Replacements in a Nanobody Interface on Single-Stranded DNA-Binding Protein

The most distinctive residue of this site is the target's only tryptophan, on a loop beside a strand rich in charged side chains. The target is single-stranded DNA-binding protein, which coats exposed DNA strands during replication and repair.

Target sequence: MNNVVLIGRLTKDPELRYIPQSETAVANFTLAVDRPLAKEKTADFIRIVAFGKTAELCERFLVKGRLVGVQGRIQTGSFKAQSGETKYTTEVYADRVEFLEWGDKGGSDNEERKTKPSQMIPEGFQALEDDDDIPF

The binder is a nanobody, numbered sequentially along the chain.

Starting sequence: QVQLQESGGGLVQAGGSLRLSCAASGSIFSNMSMGWYRQAPGKEREQVAGINSFGATAYADSVKGRFTISRDNDTVYLQMNSLKPEDTAVYYCAAAPMLTPPYFDEDFYWGQGTQVTVSS

In silico complex, binder last:
Amino acid sequence: MNNVVLIGRLTKDPELRYIPQSETAVANFTLAVDRPLAKEKTADFIRIVAFGKTAELCERFLVKGRLVGVQGRIQTGSFKAQSGETKYTTEVYADRVEFLEWGDKGGSDNEERKTKPSQMIPEGFQALEDDDDIPF
Amino acid sequence: QVQLQESGGGLVQAGGSLRLSCAASGSIFSNMSMGWYRQAPGKEREQVAGINSFGATAYADSVKGRFTISRDNDTVYLQMNSLKPEDTAVYYCAAAPMLTPPYFDEDFYWGQGTQVTVSS
């Protein structure tokens, strides 16, 4: 069994891309998930991937700082960096993404969210991950 | 159509308790995130509590430890304890669109509101 339940805030607005062959939407975002009982205020930064209409809705409705619940599965992977080093990835593939907050200061609740520019993902829906050191 | 109906508001003395209920008339609410908002006179509307389809909750700092959100399929509750005059507001039930299957609607839903008045 592979099942993860997370509650956290987006560190940035979601990034939306499309797989060229199938035109499947892929959204990437990172959740900051607080560590309970930590000596200092700390968070884990967990990459989330969503597919299809869920990806499009995430890009449309989620913004930096939004609190969400995510249920999904851990997906591991690896790739060769330009340096030749093998880099390992750990992501959560979202089965559910649900609001916990949606009314923002400033009255944006029922207004359309800004649409972010889309990118096509040239060779698959898993993008290369260049940032392995900074939480966002 | 999805409709939200609040009940349980009223006048209460400081330190008292009230329980708000929000009945949903649509069959889809068990899959939606639900929440409570409030708006006091002259202030912006603020979220008080939220609960998602698998029972995760969130609270505004101003109500943590005093208010509890819960749900039972088609009904969402807000138990409000240790009420203060600052809690005086119109309280609104709300529902957020589904971001995952099954997709039903891309709109947010709001109830008409129920008045809560806390006297000194």
């Amino acid at each position: 069994m592979n099942n993860v339940v997370l509650i956290g805030r987006l560190t940035k607005d979601p990034e939306l891309r499309y797989i060229p062959q199938s035109e499947t939407a892929v959204a990437n975002f990172t959740l900051a998930v607080d560590r309970p009982l930590a000596k200092e205020k700390t968070a884990d930064f967990i990459r989330i991937v969503a597919f299809g209409k869920t990806a499009e809705l995430c890009e449309r409705f989620l913004v930096k700082g939004r609190l969400v619940g995510v249920q999904g599965r851990i997906q591991t992977g690896s790739f060769k960096a330009q340096s030749g080093e093998t880099k390992y990835t750990t992501e959560v593939y979202a089965d559910r993404v649900e609001f916990l907050e949606w009314g923002d200061k400033g009255g944006s609740d029922n207004e359309e969210r800004k649409t972010k520019p889309s990118q096509m993902i040239p060779e698959g829906f898993q993008a290369l991950e260049d940032d392995d050191d900074i939480p966002f | 159509q999805v409709q939200l109906q609040e009940s349980g508001g009223g006048l209460v003395q400081a330190g008292g308790s009230l329980r708000l209920s929000c009945a949903a008339s649509g069959s889809i609410f068990s899959n939606m995130s639900m929440g409570w908002y409030r708006q006091a006179p002259g202030k912006e509307r603020e979220q008080v509590a939220g609960i998602n389809s698998f029972g995760a909750t969130a609270y505004a700092d101003s109500v943590k430890g005093r208010f509890t959100i819960s749900r039972d399929n088609d009904t969402v509750y807000l138990q409000m304890n240790s009420l203060k005059p600052e809690d005086t507001a119109v309280y609104y039930c709300a529902a957020a669109p589904m971001l995952t299957p099954p997709y039903f609607d891309e709109d947010f839903y709001w109830g008409q509101g129920t008045q809560v008045t806390v006297s000194s």

The tryptophan is target Trp102. Around it lie the strand from Asp95 to Phe99, carrying Arg96 and Glu98, and a helix that presents Lys53, Leu57, Arg60 and Phe61. In the starting pose, binder CDR1 supplies Ser33 near Phe99, CDR2 reaches Glu98 through Asn52 and Ser53, and CDR3 covers the helix and the tryptophan. Every structure and outcome here is a computer model's opinion of the interface, not a laboratory measurement.

1. The first candidate carries Ser33Tyr in CDR1 and Met98Leu in CDR3. Ser33 hydrogen-bonds to the backbone of target Phe99 and packs against that residue; Met98 only grazes Leu57. The candidate is far inferior by the score, and the parent sequence stays as it is. Neither new side chain is placed with confidence. Tyrosine is much larger than serine, which may be too much beside Phe99.

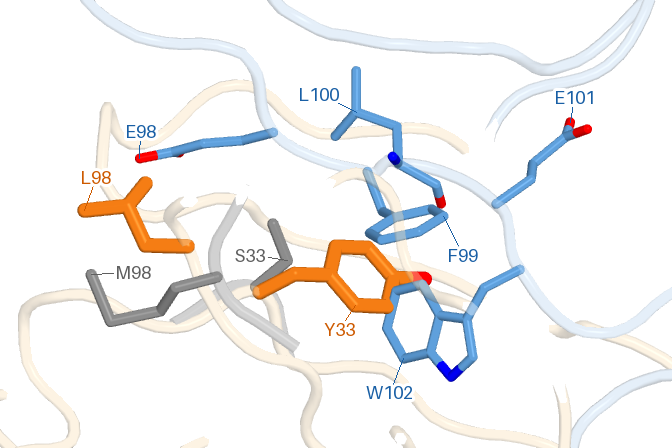
Close-up of Ser33Tyr and Met98Leu laid onto the earlier pose, near target Phe99 and Trp102; old side chains are gray, new ones orange and target residues blue. Dashes in these pictures mark polar contacts in a single prediction; the description keeps to bonds found in a majority of the models.

2. The replacements are Thr57Ser in CDR2 and Ala94Phe in CDR3. Thr57 has slight contact with target Leu100, while Ala94 packs against Trp102. Predicted affinity falls, so neither replacement is kept. Ser57 and Phe94 touch the same residues as before, but the pose shifts: binder Tyr103 loses its packing on Lys53 and its bond to the Thr54 backbone, while Phe104 gains Leu57. The added bulk of Phe94 possibly contributes to the shift.

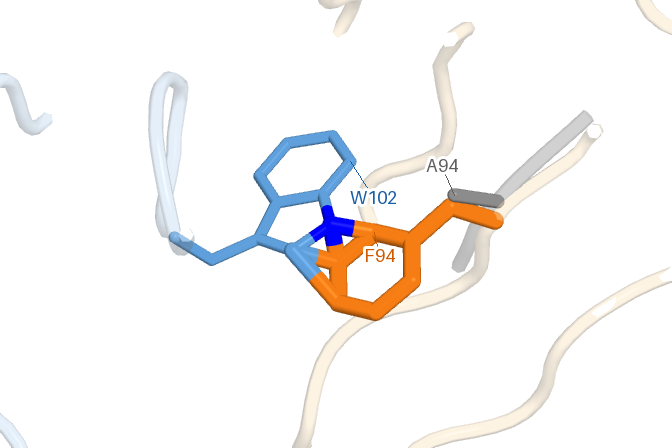
Close-up of Ala94Phe, with target Trp102.

3. Two CDR3 residues change: Leu99Phe and Phe108Pro. Leu99 packs among target Leu57, Phe61, Leu62, Val97 and Phe99, and its backbone bonds to Thr54. Phe108 packs on Phe61, Phe99 and Trp102. By the score this candidate is far inferior, leaving the parent sequence unchanged. The model gives no reliable placement for either new residue. A likely factor is the loss of the aromatic ring at 108, though the two changes cannot be separated.

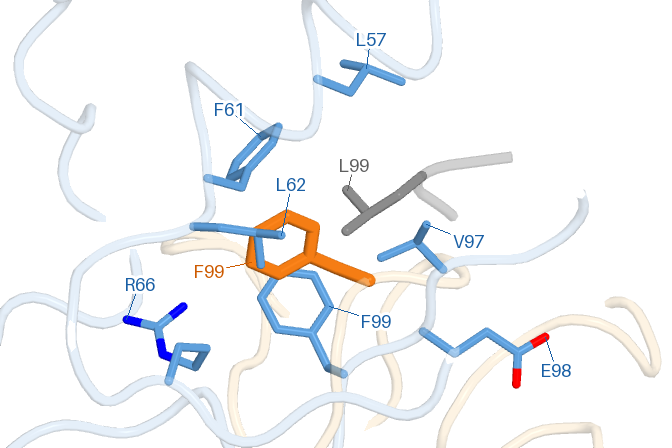
Close-up of Leu99Phe laid onto the earlier pose, with target Leu57, Phe61, Leu62 and Phe99.

4. This candidate combines Phe54Arg in CDR2 with Tyr103Ala and Glu106Ala in CDR3. Phe54 packs on target Val5, Gly69, Gln71, Arg96 and Glu98. Tyr103 packs on Lys53 and Leu57 and hydrogen-bonds to Thr54; Glu106 forms salt bridges with Lys53 and Arg60 and packs on Leu57. Predicted affinity is essentially level, and the parent sequence is retained. Arg54 now lies against Arg96, a pairing of like charges, while Ala103 and Ala106 make only slight contact. In the shifted pose, Met98 gains Arg96 and Pro101 gains Lys53. The contacts do not explain why the score holds despite the lost salt bridges.

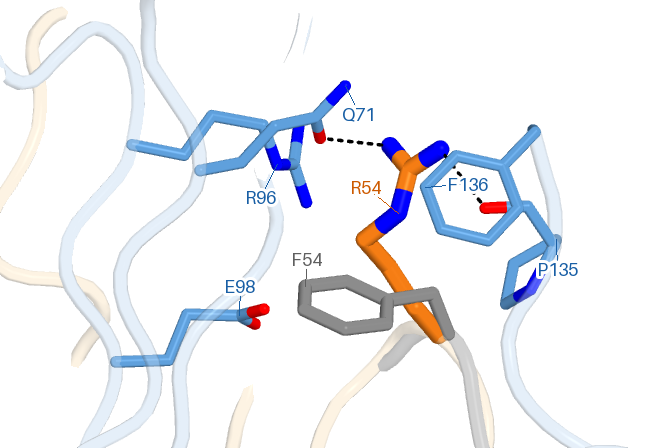
Close-up of Phe54Arg, the old binder laid onto the new pose, with target Arg96 and Glu98.

5. Three CDR3 replacements come together: Leu99Gly, Thr100Asp and Phe108Ser. Leu99 and Phe108 hold the apolar contacts described above, and Thr100 packs on target Thr54, Arg96 and Val97. The candidate proves far inferior by the score; none of the three is carried forward. No trustworthy pose emerges for the new residues. Glycine has no side chain to fill the space leucine occupied, a plausible part of the loss.

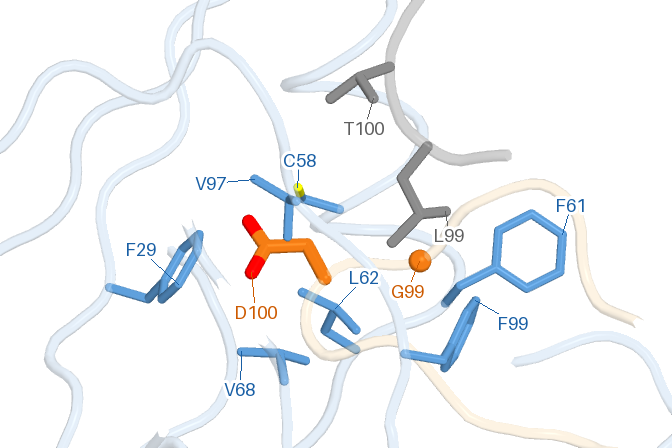
Close-up of Leu99Gly and Thr100Asp laid onto the earlier pose, with target Phe61, Leu62, Val97 and Phe99.

6. Here Ser53Thr in CDR2 joins Met98Val in CDR3. Ser53 hydrogen-bonds to target Glu98 through both side chain and backbone, and Met98 touches Leu57 lightly. Predicted affinity rises, and both replacements enter the parent sequence. Thr53 keeps both bonds to Glu98, adds one to Arg96 and packs on Glu98, where Val98 now packs too. Threonine retains serine's hydroxyl and adds a methyl group, which probably suits this spot, though valine may share the credit.

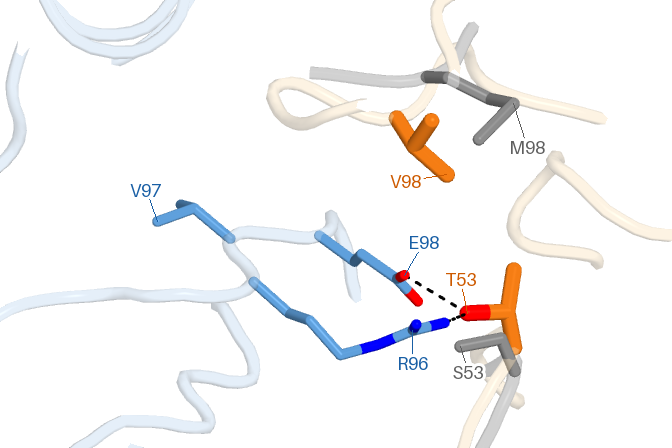
Close-up of Ser53Thr and Met98Val, with target Arg96, Val97 and Glu98.

7. The next candidate has Thr100Ser and Tyr103Ala, both in CDR3. Thr100 packs on target Thr54, Asp95, Arg96 and Val97; Tyr103 packs on Lys53 and Leu57 and hydrogen-bonds to Thr54. It is superior by the score, and both replacements join the parent sequence. Ser100 bonds to the backbones of Asp95 and Val97 and packs on Arg96, whereas Ala103 has no lasting contact. The pose shifts: Asn31 gains a bond to Arg96 and Pro101 packs on Lys53, while Phe54 gives up Val70, Gln71 and Arg96. Serine's polar contacts may help, but the pair is not separated.

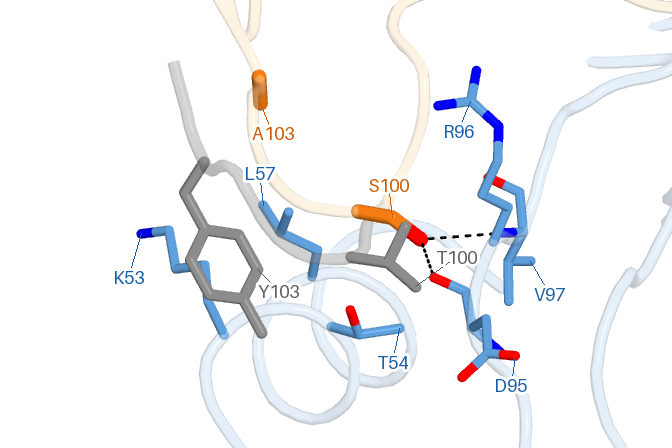
Close-up of Thr100Ser and Tyr103Ala, with target Lys53, Thr54, Asp95 and Val97.

8. Phe54Tyr in CDR2 is paired with Pro97Ser in CDR3. Phe54 now packs on target Val5 and Glu98, and Pro97 on Phe99. A large drop in predicted affinity follows, and the parent sequence stands. The new residues have no dependable position in the model. Both replacements add a polar hydroxyl where the old residue was apolar, which may be unfavorable here.

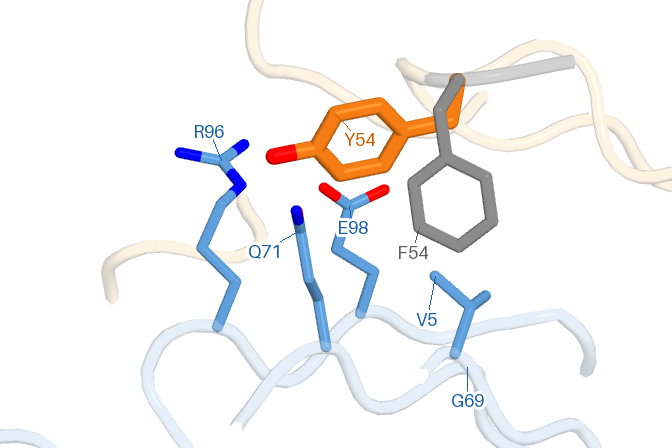
Close-up of Phe54Tyr laid onto the earlier pose, with target Val5, Arg96 and Glu98.

9. Asn52Gly in CDR2 is combined with Pro97Glu and Ser100Asn in CDR3. Asn52 hydrogen-bonds to target Glu98 and packs on Glu98 and Leu100; Pro97 packs on Phe99; Ser100 bonds to the backbones of Asp95 and Val97 and packs on Arg96. The score places this candidate far below the parent sequence, which is kept. Gly52 has only faint contact, Glu97 has none that lasts, and Asn100 retains Asp95 and Arg96 but not the Val97 bond. Elsewhere, Ser33 loses its packing on Phe99 and Glu106 loses its salt bridge with Lys53. Glycine cannot replace asparagine's side-chain bond, a probable contributor.

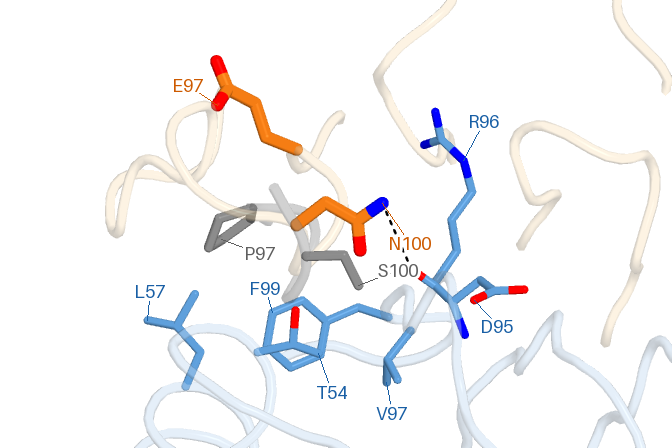
Close-up of Ser100Asn and Pro97Glu, with target Asp95, Arg96, Val97 and Phe99.

10. This candidate holds Ser33Asn in CDR1 with Glu106Lys and Phe108Tyr in CDR3. Ser33 bonds to the Phe99 backbone and packs on target Phe99 and Trp102. Glu106 pairs with Lys53 and Arg60, and Phe108 packs on Phe61, Phe99, Trp102 and the loop from Lys105 to Gly107. Predicted affinity falls steeply, and all three replacements are dropped. The interface is no longer modelled with confidence. Lys106 would bring a positive charge toward two others, a likely source of repulsion.

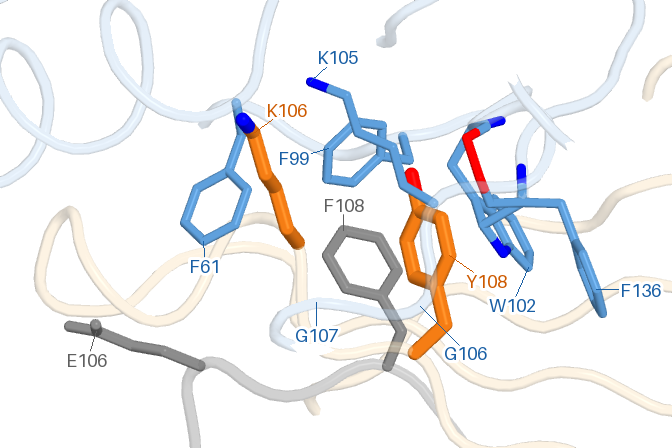
Close-up of Phe108Tyr and Glu106Lys laid onto the earlier pose, with target Phe61, Phe99 and Trp102.

11. Thr57Arg and Tyr59Asn in CDR2 accompany Pro101Tyr in CDR3. Thr57 brushes target Leu100, Tyr59 has no steady contact, and Pro101 packs on Lys53. The score barely moves, and the parent sequence is retained. Arg57 and Asn59 form backbone bonds with Leu128 and Gln126 and both pack on Leu128, while Tyr101 keeps Lys53 and adds a backbone bond to Thr54. Ser100, however, loses its bonds to Asp95 and Val97. These losses may offset the gains.

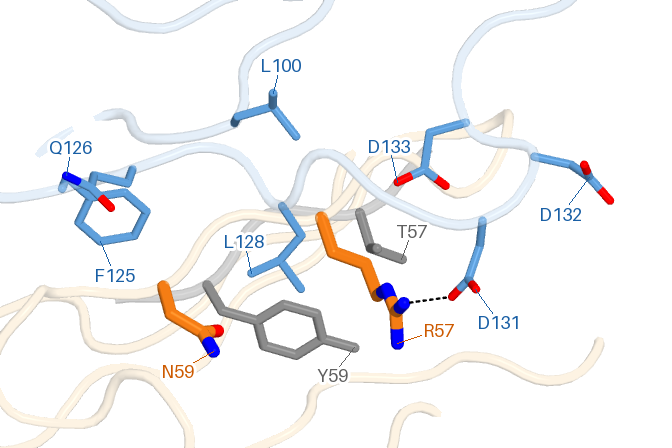
Close-up of Thr57Arg and Tyr59Asn, with target Leu100, Phe125, Gln126 and Leu128.

12. The replacements are Ala58His in CDR2 and Ala96Phe in CDR3. Ala58 lightly touches target Leu67 and Leu100; Ala96 packs on Phe99 and Trp102. The result is far inferior by the score, so the parent sequence does not change. Neither side chain is confidently positioned. Both are much larger than alanine, and crowding is a reasonable suspicion.

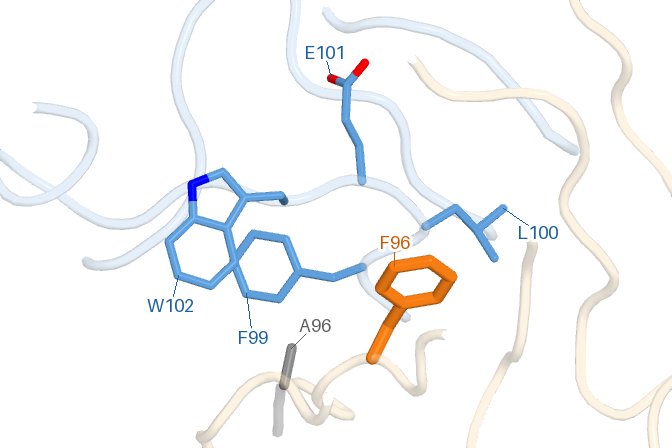
Close-up of Ala96Phe, with target Phe99 and Trp102.

13. Gly35Asp in CDR1 is tried with Ala58Gly in CDR2. Gly35 lies at the margin of target Trp102, and Ala58 makes faint contact with Leu67 and Leu100. Predicted affinity drops by a wide margin, and neither replacement is adopted. The model finds no reliable arrangement. A negative charge introduced near tryptophan's largely apolar ring may be costly.

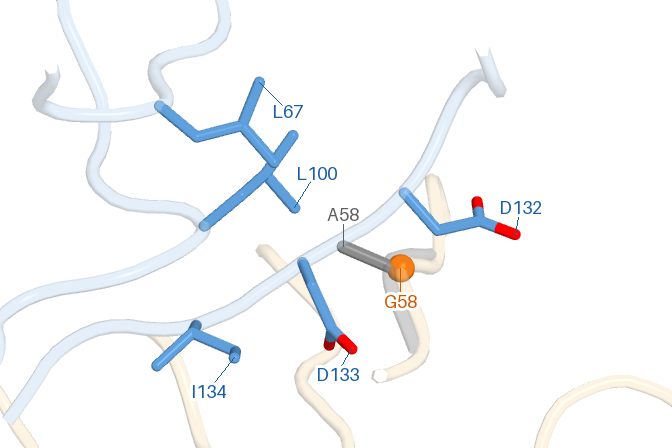
Close-up of Ala58Gly laid onto the earlier pose, with target Leu67 and Leu100.

14. Leu99His and Ser100Glu alter neighboring CDR3 residues. Leu99 packs among target Leu57, Phe61, Leu62, Val97 and Phe99 and shares a backbone bond with Val97; Ser100 bonds to the Asp95 and Val97 backbones and packs on Arg96. This candidate is far inferior by the score, and the parent sequence remains. Both new residues lack a credible placement. Histidine is more polar than leucine, probably a poor match for these apolar neighbors.

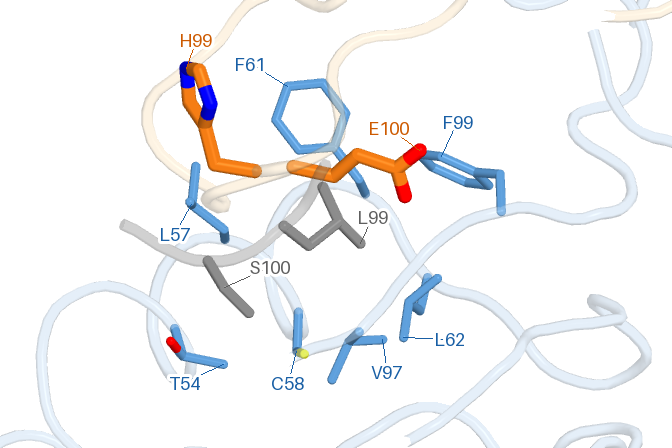
Close-up of Leu99His and Ser100Glu laid onto the earlier pose, with target Leu57, Phe61, Leu62 and Val97.

15. Asn31Leu and Met32Tyr in CDR1 are joined by Pro101Asp in CDR3. Asn31 hydrogen-bonds to target Arg96, Met32 has no steady contact, and Pro101 packs on Lys53. Predicted affinity rises, and all three replacements are carried forward. Leu31 and Tyr32 make no lasting contact, but Asp101 bonds to the Lys53 backbone, packs on Lys53 and adds a backbone bond to Thr54. Val98 gains Arg96, while Pro97 loses Phe99 and Ser100 loses Asp95 and Arg96. Aspartate's charge is opposite to that of Lys53, which may help, although the CDR1 changes could also matter.

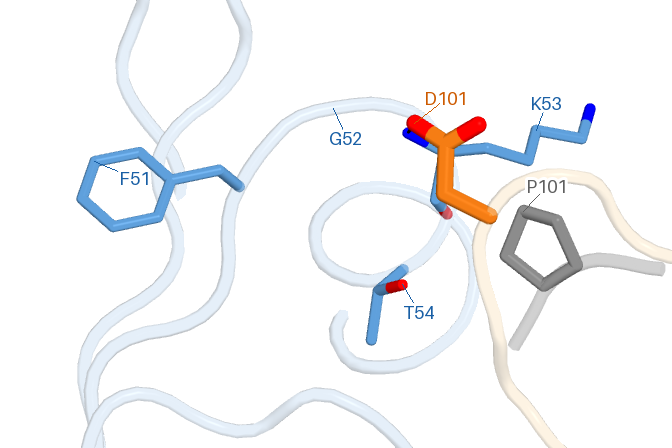
Close-up of Pro101Asp, with target Lys53 and Thr54.

16. Ala94Tyr and Val98Trp both fall in CDR3. Ala94 packs on target Trp102, and Val98 on Arg96 and Glu98. The candidate is far inferior by the score, and the parent sequence is kept. Neither aromatic residue is placed convincingly. Each is far bulkier than the one it replaces, so poor fit is a likely cause.

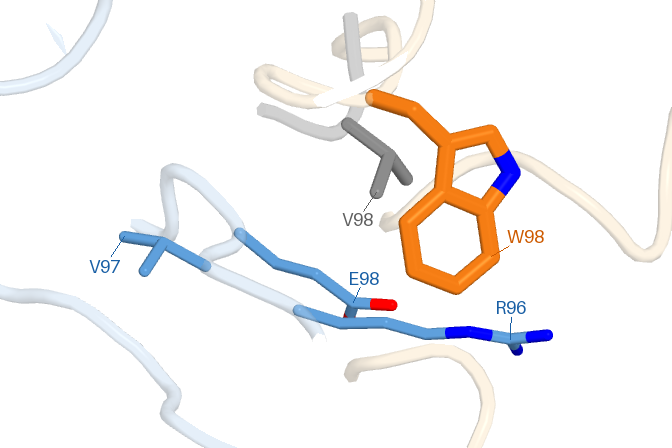
Close-up of Val98Trp, with target Arg96, Val97 and Glu98.

The best design overall is therefore the parent sequence from candidate 15, carrying Asn31Leu, Met32Tyr, Ser53Thr, Met98Val, Thr100Ser, Pro101Asp and Tyr103Ala. It is far superior to the starting design by the score, and its interface is modelled with confidence.

Final sequence: QVQLQESGGGLVQAGGSLRLSCAASGSIFSLYSMGWYRQAPGKEREQVAGINTFGATAYADSVKGRFTISRDNDTVYLQMNSLKPEDTAVYYCAAAPVLSDPAFDEDFYWGQGTQVTVSS

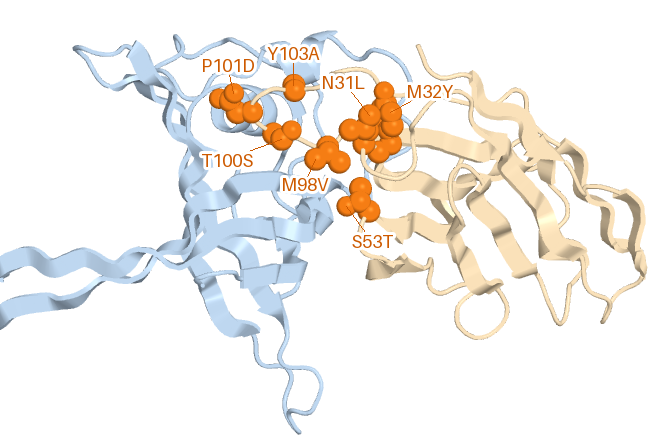
The whole final complex, with the target pale blue, the binder pale orange and the side chains that differ from the start shown as orange spheres.

What this target wants from a binder can be stated only as what the predictions favor, because every candidate combined replacements. They favor leucine at 99 among Leu57, Phe61, Leu62, Val97 and Phe99, and phenylalanine at 108 against Phe61, Phe99 and Trp102; every candidate altering either position is far inferior. Small residues look preferable at 33, 94 and 96, near Phe99 and Trp102. Threonine at 53 and valine at 98 suit the Arg96 and Glu98 surface in the best design, and aspartate at 101 suits Lys53. Glutamate at 106 offers salt bridges to Lys53 and Arg60; alanine there accompanied a level score, but lysine a far lower one. Tyrosine at 103 seems dispensable. The evidence advises against bulky aromatics at 94, 96 and 98, positive charge at 106, and polar substitutes for Leu99, with the caution that no single replacement was tested alone.